# A helical minibinder for bacterial tRNA(adenine(34)) deaminase

The binder covers a mixed surface of bacterial tRNA(adenine(34)) deaminase. Strands present a largely hydrophobic patch, edged by a lysine and a glutamine. Beside it lie the target's N-terminus and a loop leading into a helix, where leucines sit among polar side chains. The binder is a 64-residue miniprotein that lays two helices across this surface. All structures and binding outcomes here come from computation, not from experiment.

Target sequence: MQAAIAEARQGLAEGGIPIGSVLVRNGIILGRGHNRRVQDDDPVTHAEIDCLRRAGRIGSYRQTVLYSTLMPCYLCAGAVIQFGIGKVIAGESKTFGGARELLERHAVQVIDLANLECIALMEEFIHTHPQLWNEDIGED

Starting binder sequence: HNLSPAEKKRLRDRLAAEALARYAIVSEKKVRANKDGNASEADKRSYRRTEEELEQEIVDALDA

Modelled complex:
């Protein structure tokens, strides 16, 4: 989770939404990323998608764990399910509930850490940039 | 002889919940230390390390 938080803080420093993700297998980070909506003018490159792109073509997603600072949305949950990523560790779901039920319905094991650093990072961003956040979750 | 699928699930859930309860305590201590100007860098590193260890315990519990 610490590496995902570092990605989120890097995204924030770039002026973006502070959400980060890492993909791990056997203690090794295969990829890492952060939300790129602002940086790349790209509404679909969420942290999880950027992470998977940077991991590249790894062959199999078996035994991988996806860490995200925020519970994945439906877009990113679809990628998790499609590729057979079996475990999702979310930093928090207080600020956004995401697609937890969809993931679990498809046998993805989901843990919500309720990490106070992740919560605080998102609460502060939402308070200062509510329109940007609403745009990213389709709530104009 | 062996645990049923339902019994295994309850064991995994219990182990994960116990580790998560300890994780919540350390997560709060970490945030408090980061806000407290008197906390040493060694203490901040120790909280981060303990948080990471408990996180791994949670993940490992899923395979119990």
């Amino acid at each position: 989770m610490q590496a995902a938080i570092a990605e989120a803080r890097q995204g924030l420093a770039e002026g973006g939404i502070p959400i980060g993700s890492v993909l791990v297998r056997n203690g090794i980070i295969l990829g890492r990323g952060h939300n790129r909506r602002v940086q790349d003018d790209d509404p679909v490159t969420h942290a999880e998608i950027d992470c998977l792109r940077r991991a590249g073509r790894i062959g199999s997603y078996r035994q991988t764990v996806l860490y995200s600072t925020l519970m994945p949305c439906y877009l990113c949950a679809g990628a998790v399910i499609q590729f057979g990523i079996g475990k999702v560790i979310a930093g928090e779901s207080k600020t956004f509930g995401g697609a937890r039920e969809l993931l679990e319905r498809h046998a993805v094991q989901v843990i919500d850490l309720a990490n106070l650093e992740c919560i605080a990072l998102m609460e502060e961003f939402i308070h200062t940039h509510p329109q940007l956040w609403n745009e990213d979750i389709g709530e104009d | 002889h062996n645990l049923s699928p339902a019994e295994k699930k309850r064991l995994r859930d219990r182990l994960a919940a116990e580790a998560l309860a300890r994780y919540a305590i350390v997560s709060e201590k970490k945030v408090r230390a980061n806000k407290d100007g008197n906390a040493s860098e060694a203490d901040k590193r120790s909280y981060r390390r303990t948080e990471e260890e408990l996180e791994q315990e949670i993940v490992d519990a899923l395979d119990a």

Each mutant is built on the current lead, initially the starting binder, and compared with it. Mutations are always in the binder, and target residues are identified as such.

## Helix 1 along the target's strand and loop

As far as predicted binding goes, Ala16 to Ile is highly beneficial. Alanine at this helix 1 position makes no lasting contact, whereas isoleucine reaches the target's Ile111, probably burying more of the hydrophobic strand surface. Elsewhere, Lys30 gains packing against target Glu117 and Val59 against target Val65, while Glu55 loses its packing on target Tyr67. This mutant becomes the current lead.

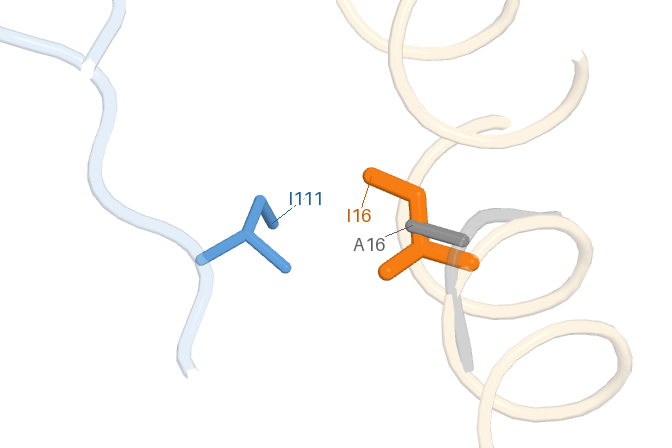
Ala16 to Ile beside target Ile111, with the old side chain in gray, the new one in orange and the target in blue. Here and below, any dashes link polar atoms that lie close in one sampled model; the text follows the consensus of the predictions, so the two can differ.

Assuming the binder acquires Ser27 to Trp, the complex is expected to be much less stable. Ser27, further along helix 1, hydrogen-bonds to the backbone of target Leu116. With tryptophan, the binder cannot be placed reliably on the target. A position so close to the target's main chain probably has no room for an indole ring.

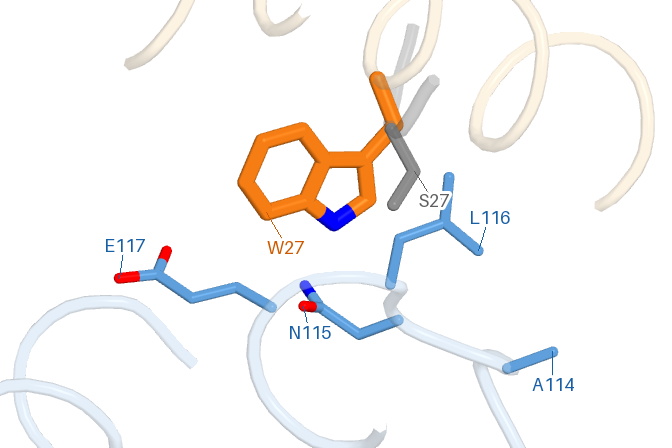
Ser27 to Trp near target Ala114, Asn115, Leu116 and Glu117.

Tyr23 to Phe, Lys30 to His and Asp63 to Leu together: predicted to be a far poorer binder than the current lead. Phe23 still rests on target Leu113 and Asn115 but lacks the hydroxyl for a hydrogen bond to the latter. His30 gives up the salt bridge to target Glu117, and Leu63, on helix 2, replaces the one to target Lys87 with simple packing. The backbone hydrogen bond between Leu62 and target Gln109 also goes. These polar losses may add up, but their shares cannot be separated.

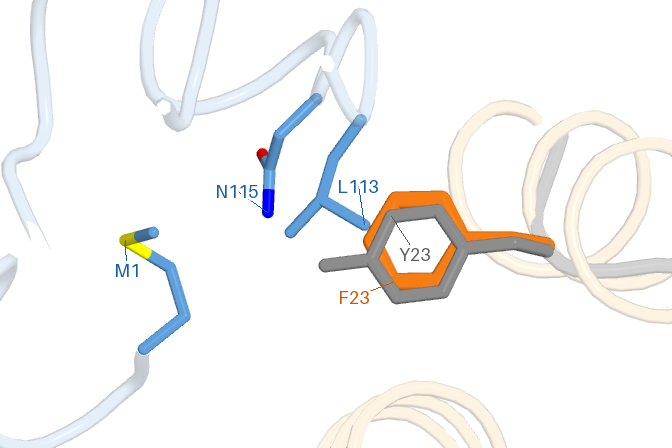
Tyr23 to Phe with target Met1, Leu113 and Asn115.

Relative to the current lead, Ala17 to Ser, Glu28 to Gln and Leu54 to Ile give a binder modelled as about equivalent. Position 17 on helix 1 and position 54 on helix 2 have no persistent target contact before or after. Gln28 leans on target Leu116 as the glutamate does, suggesting that this contact needs no charge. The mutations are not kept.

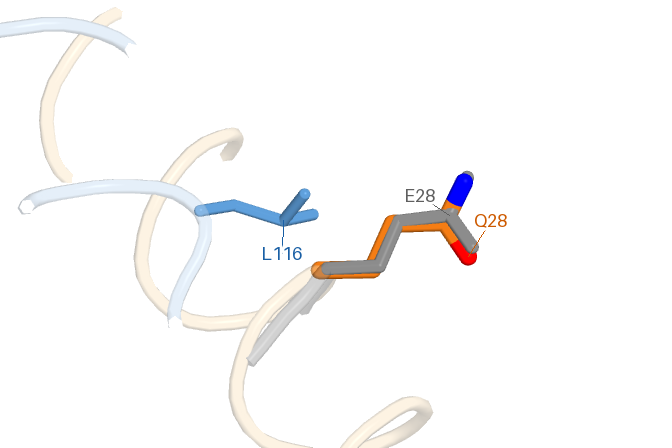
Glu28 to Gln beside target Leu116.

For computed binding, Glu28 to Tyr is neutral. The aromatic ring lies against target Leu116, the same partner the glutamate has, and finds no new one. This helix 1 position appears to accept quite different side chains without gaining from them. The lead retains Glu28.

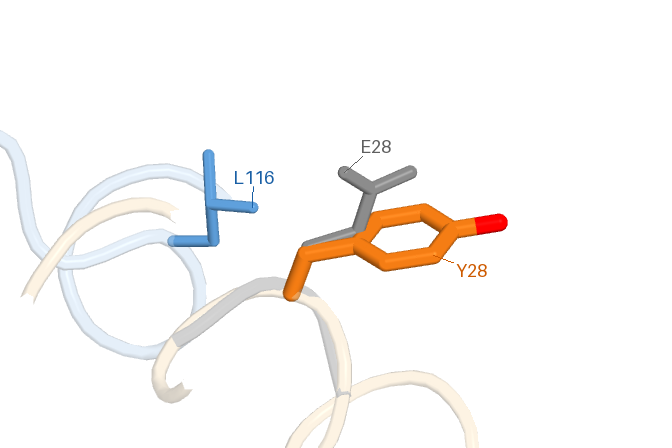
Glu28 to Tyr beside target Leu116.

If the binder takes Ile16 to Leu, the complex is predicted to be less stable. Leucine only grazes target Ile111, and Val59 loses its packing against target Val65. The two isomers have the same size and similar hydrophobicity, so shape is the likely cause: isoleucine's branch near the backbone seems to fit this strand better. Ile16 stays.

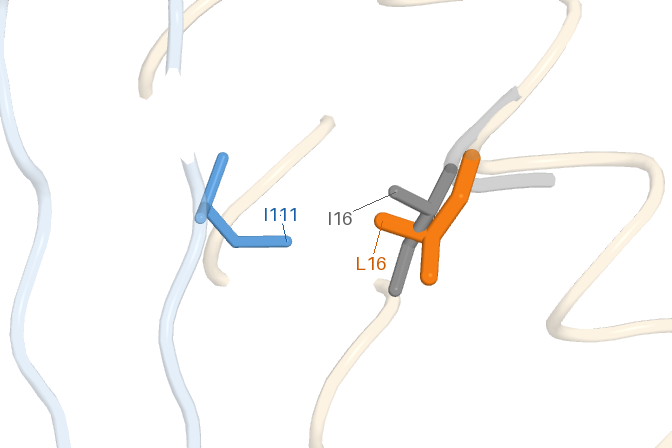
Ile16 to Leu next to target Ile111.

## Around the target's N-terminus and Leu116

Glu28 to Tyr, Lys30 to Gln and Glu55 to Val in one mutant: expected to bind far more poorly than the current lead. Tyr28 keeps the contact with target Leu116, but Gln30 loses the salt bridge to target Glu117. On helix 2, Glu55 lies against target Met1 and hydrogen-bonds to its backbone; valine abandons that residue and sits on target Tyr67 and Leu113. Val59 also comes away from target Val65. Since Tyr28 alone is neutral, suspicion falls on the other two mutations.

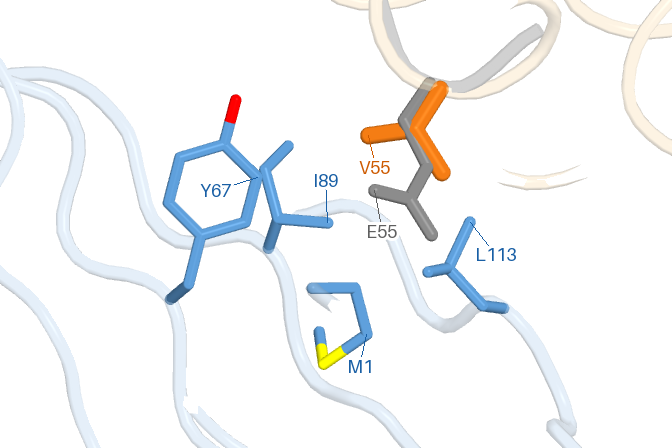
Glu55 to Val among target Met1, Tyr67, Ile89 and Leu113.

Compared with the current lead, Glu55 to Arg makes a much poorer binder in the prediction. The glutamate fits against target Met1 and Leu113, whereas the arginine mutant has no well-defined binding position. Arginine is longer, oppositely charged and a hydrogen-bond donor, so it probably cannot replace a carboxylate at the target's N-terminal backbone.

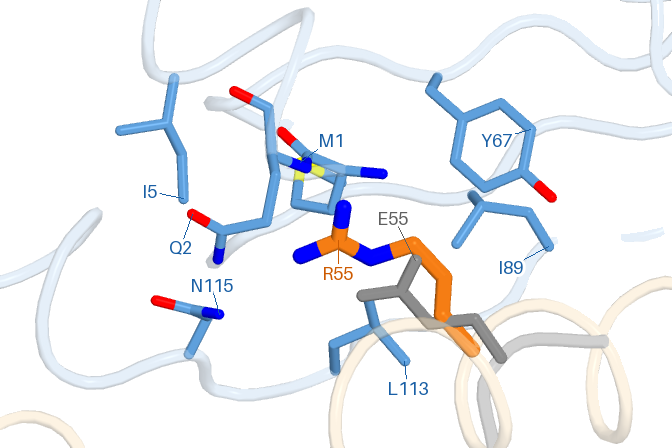
Glu55 to Arg, overlaid on the lead's pose, near target Met1, Gln2, Tyr67 and Leu113.

As far as modelled binding goes, the combination of Ser27 to Tyr, Glu28 to Val and Asp63 to Glu is strongly detrimental. The original residues engage target Leu116 and Lys87, but the mutant's placement is too uncertain to read new contacts. A bulky ring at position 27 recalls the tryptophan mutant and is a plausible cause, although it is not isolated here.

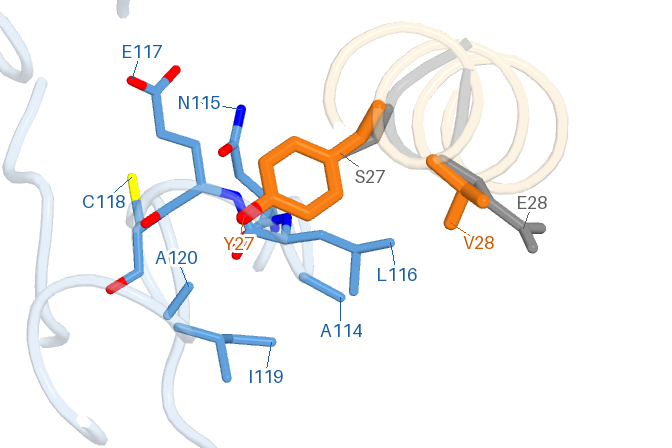
Ser27 to Tyr and Glu28 to Val, overlaid on the lead's pose, near target Asn115, Leu116 and Glu117.

Assuming the binder acquires Tyr23 to Ile, Glu28 to Met and Val31 to Met, the predicted complex is far less stable. In the lead, these helix 1 residues together cover target Leu113, Asn115, Leu116 and Glu117. No dependable bound arrangement emerges for the mutant. Removing the tyrosine's ring and hydroxyl may matter, as may lengthening the compact valine.

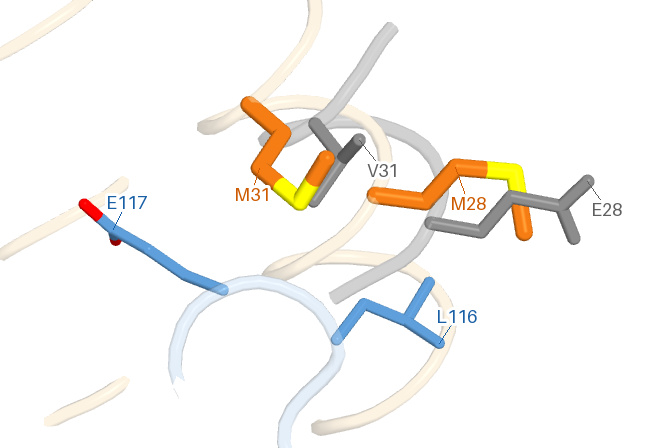
Val31 to Met and Glu28 to Met with target Leu116 and Glu117.

## Helix 2 and the strand patch

Glu52 to Asp, Glu55 to Trp and Leu62 to Phe, all on helix 2: computed to be a much poorer binder than the current lead. The original side chains run from target Gln2 and Met1 to the strand residues Lys87, Gln109 and Ile111 of the target. The mutant does not settle convincingly on this surface. Two enlarged side chains could crowd it, but there are no reliable contacts to confirm that.

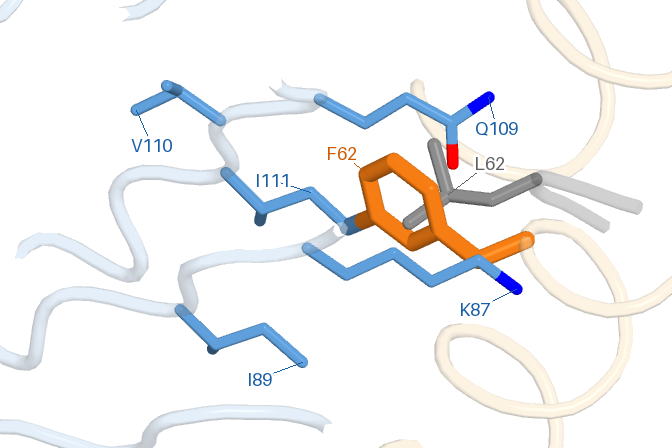
Leu62 to Phe in the triple mutant, with target Lys87, Ile89, Gln109, Val110 and Ile111.

Relative to the current lead, Leu62 to Phe alone makes a far poorer predicted binder. Phenylalanine still touches target Lys87, Gln109 and Ile111, but the backbone hydrogen bond to Gln109 disappears. The larger, rigid ring may shift the end of the helix out of bonding position. This mutation could be enough to account for the preceding result.

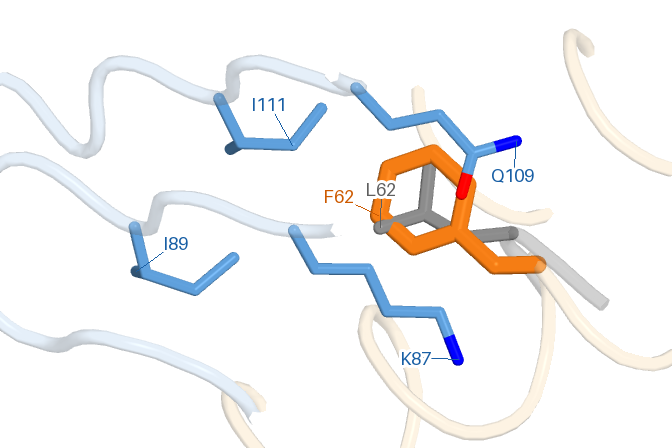
Leu62 to Phe alone, with target Lys87, Ile89, Gln109 and Ile111.

## Facing the target's Asn115 and Glu117

In terms of expected binding, Tyr23 to Asp is severely detrimental. Tyrosine lies across target Leu113 and Asn115 and hydrogen-bonds to the asparagine; with aspartate, the binder's position becomes uncertain. A short, charged side chain probably neither covers the leucine nor reaches the hydrogen-bond partner.

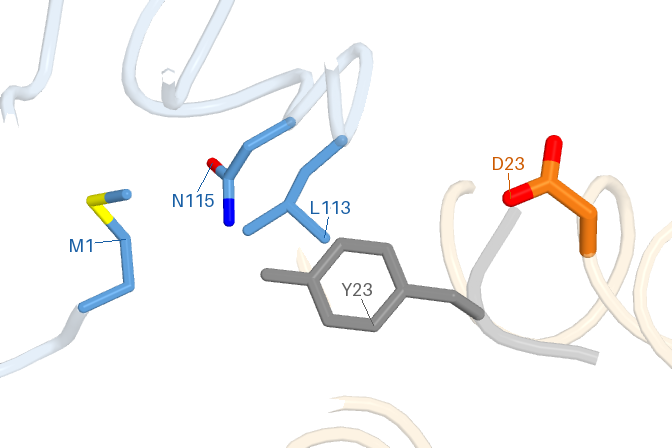
Tyr23 to Asp, overlaid on the lead's pose, with target Met1, Leu113 and Asn115.

With Lys30 to Leu, Asn34 to Leu and Glu51 to Leu, the complex is predicted to be more stable. Leu30 forfeits the salt bridge and only brushes target Glu117, but Leu34, a turn further along helix 1, packs against that residue where asparagine has no steady contact. Position 51 on helix 2 remains marginal, and Arg48 gains a hydrogen bond to target Gln2. The new contacts seem to outweigh the lost ion pair, though no single mutation can be credited. All three enter the current lead.

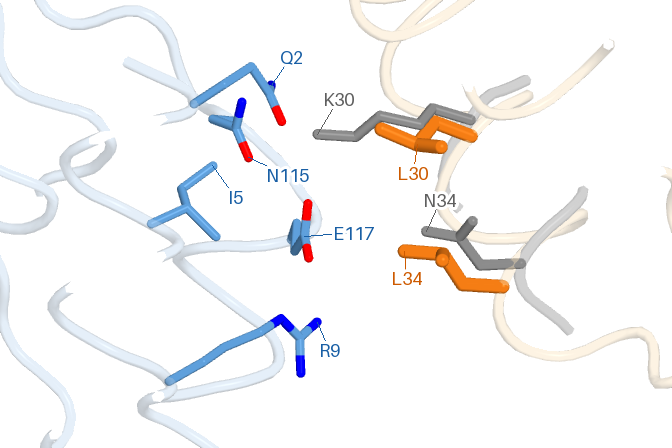
Lys30 to Leu and Asn34 to Leu near target Gln2, Arg9, Asn115 and Glu117.

## The binder's C-terminal region

Leu54 to Ile in the binder: predicted to be on par with the current lead. Neither side chain holds a contact with the target, consistent with the earlier neutral mutant that includes this change. Glu52 picks up a hydrogen bond to the backbone of target Gln2, with no evident benefit. Leu54 is retained.

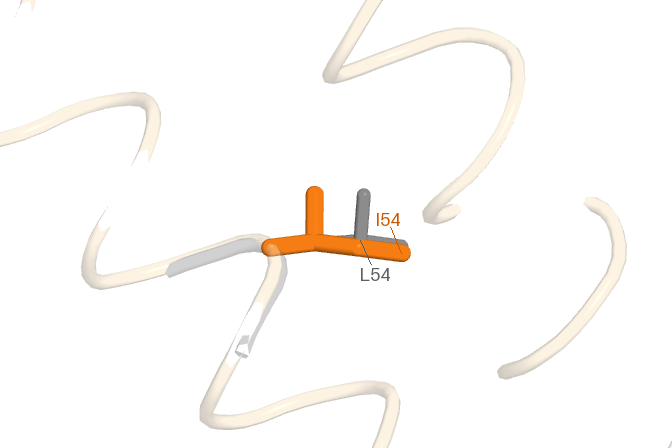
Leu54 to Ile, with no target residue near enough to be drawn.

Relative to the current lead, Ala64 to Ile makes a better binder in the computation. This terminal residue lies just past helix 2 and has no steady target contact as either alanine or isoleucine, so the contacts do not explain the gain. Ile64 is carried into the current lead.

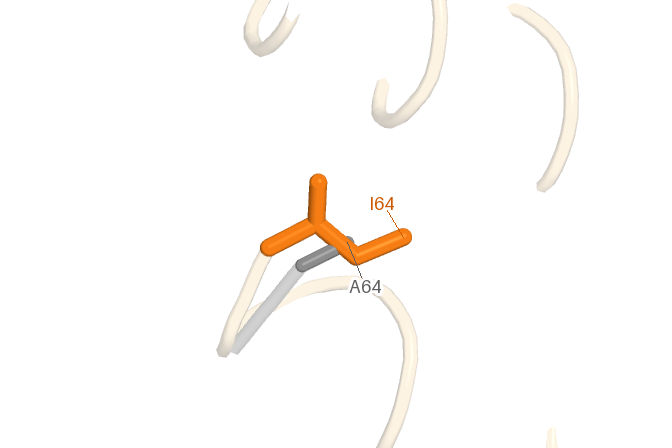
Ala64 to Ile, with no target residue within drawing distance.

As far as predicted binding goes, Asp13 to Glu, Ser27 to Asn and Leu62 to Glu are together detrimental. Position 13 on helix 1 stays out of contact. Asn27 preserves the hydrogen bond to target Leu116 and adds packing there and on target Asn115, but Val31 and Leu34 lose their packing on target Glu117. Glu62 keeps the backbone bond to target Gln109 yet leaves target Ile111. Glu55 gains contact with target Tyr67, and Val59 a backbone hydrogen bond to target Lys87, apparently too little to offset the lost packing.

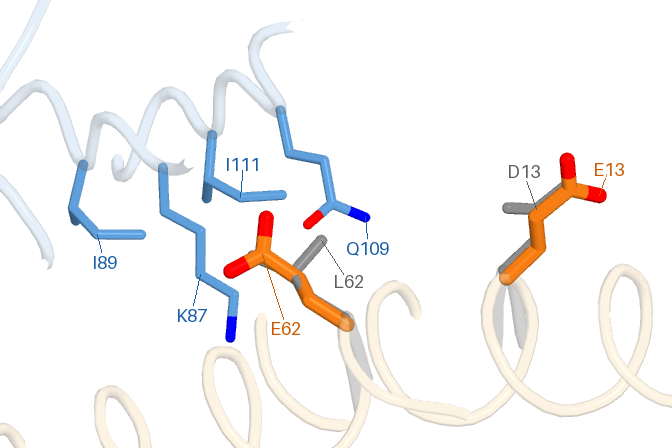
Leu62 to Glu and Asp13 to Glu, with target Lys87, Ile89, Gln109 and Ile111.

Assuming the binder acquires Val59 to Ile, the complex is expected to be about as stable as before. Valine on helix 2 touches target Val65 and Ile89, while isoleucine keeps only the latter. A salt bridge that the lead makes between Arg48 and target Glu117 is also lost. Neither contact seems decisive here, and the lead keeps Val59.

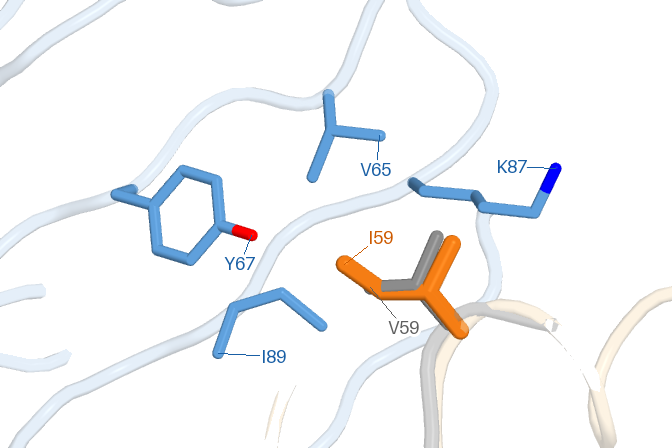
Val59 to Ile among target Val65, Tyr67, Lys87 and Ile89.

## The whole interface

The best design of the series carries Ala16 to Ile, Lys30 to Leu, Asn34 to Leu, Glu51 to Leu and Ala64 to Ile. It is predicted to bind far better than the starting binder, and its interface is modelled with confidence.

Final binder sequence: HNLSPAEKKRLRDRLIAEALARYAIVSEKLVRALKDGNASEADKRSYRRTLEELEQEIVDALDI

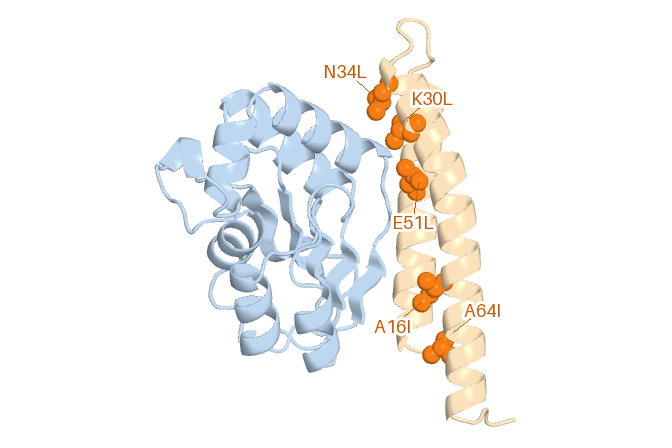
The whole final complex, with the target in pale blue, the binder in pale orange and side chains that differ from the start as orange spheres.

Over the target's strands, the predictions favor aliphatic side chains of the proper shape. Binder Ile16, Ile58 and Leu62 gather around target Ile111, Val59 covers target Val65 and Ile89, and Leu20 extends the patch to Leu113 in the target's loop. Isoleucine ranks above both alanine and leucine at position 16, while position 59 accepts valine or isoleucine.

Around this patch, they favor precisely placed polar groups: Tyr23 bonding to target Asn115, a small Ser27 against the backbone of target Leu116, and Glu55 at the backbone of target Met1. Asp63 pairs with target Lys87, though its contribution is never isolated. Near target Glu117, packing from Val31 and Leu34 appears to serve without a salt bridge from position 30. Binder positions 28 and 54 tolerate some substitution, and isoleucine is preferred to alanine at 64 for reasons the contacts leave open.

The changes to avoid, according to the predictions, are aromatic bulk at binder positions 27 and 62, a short acid in place of Tyr23, and a long basic side chain in place of Glu55.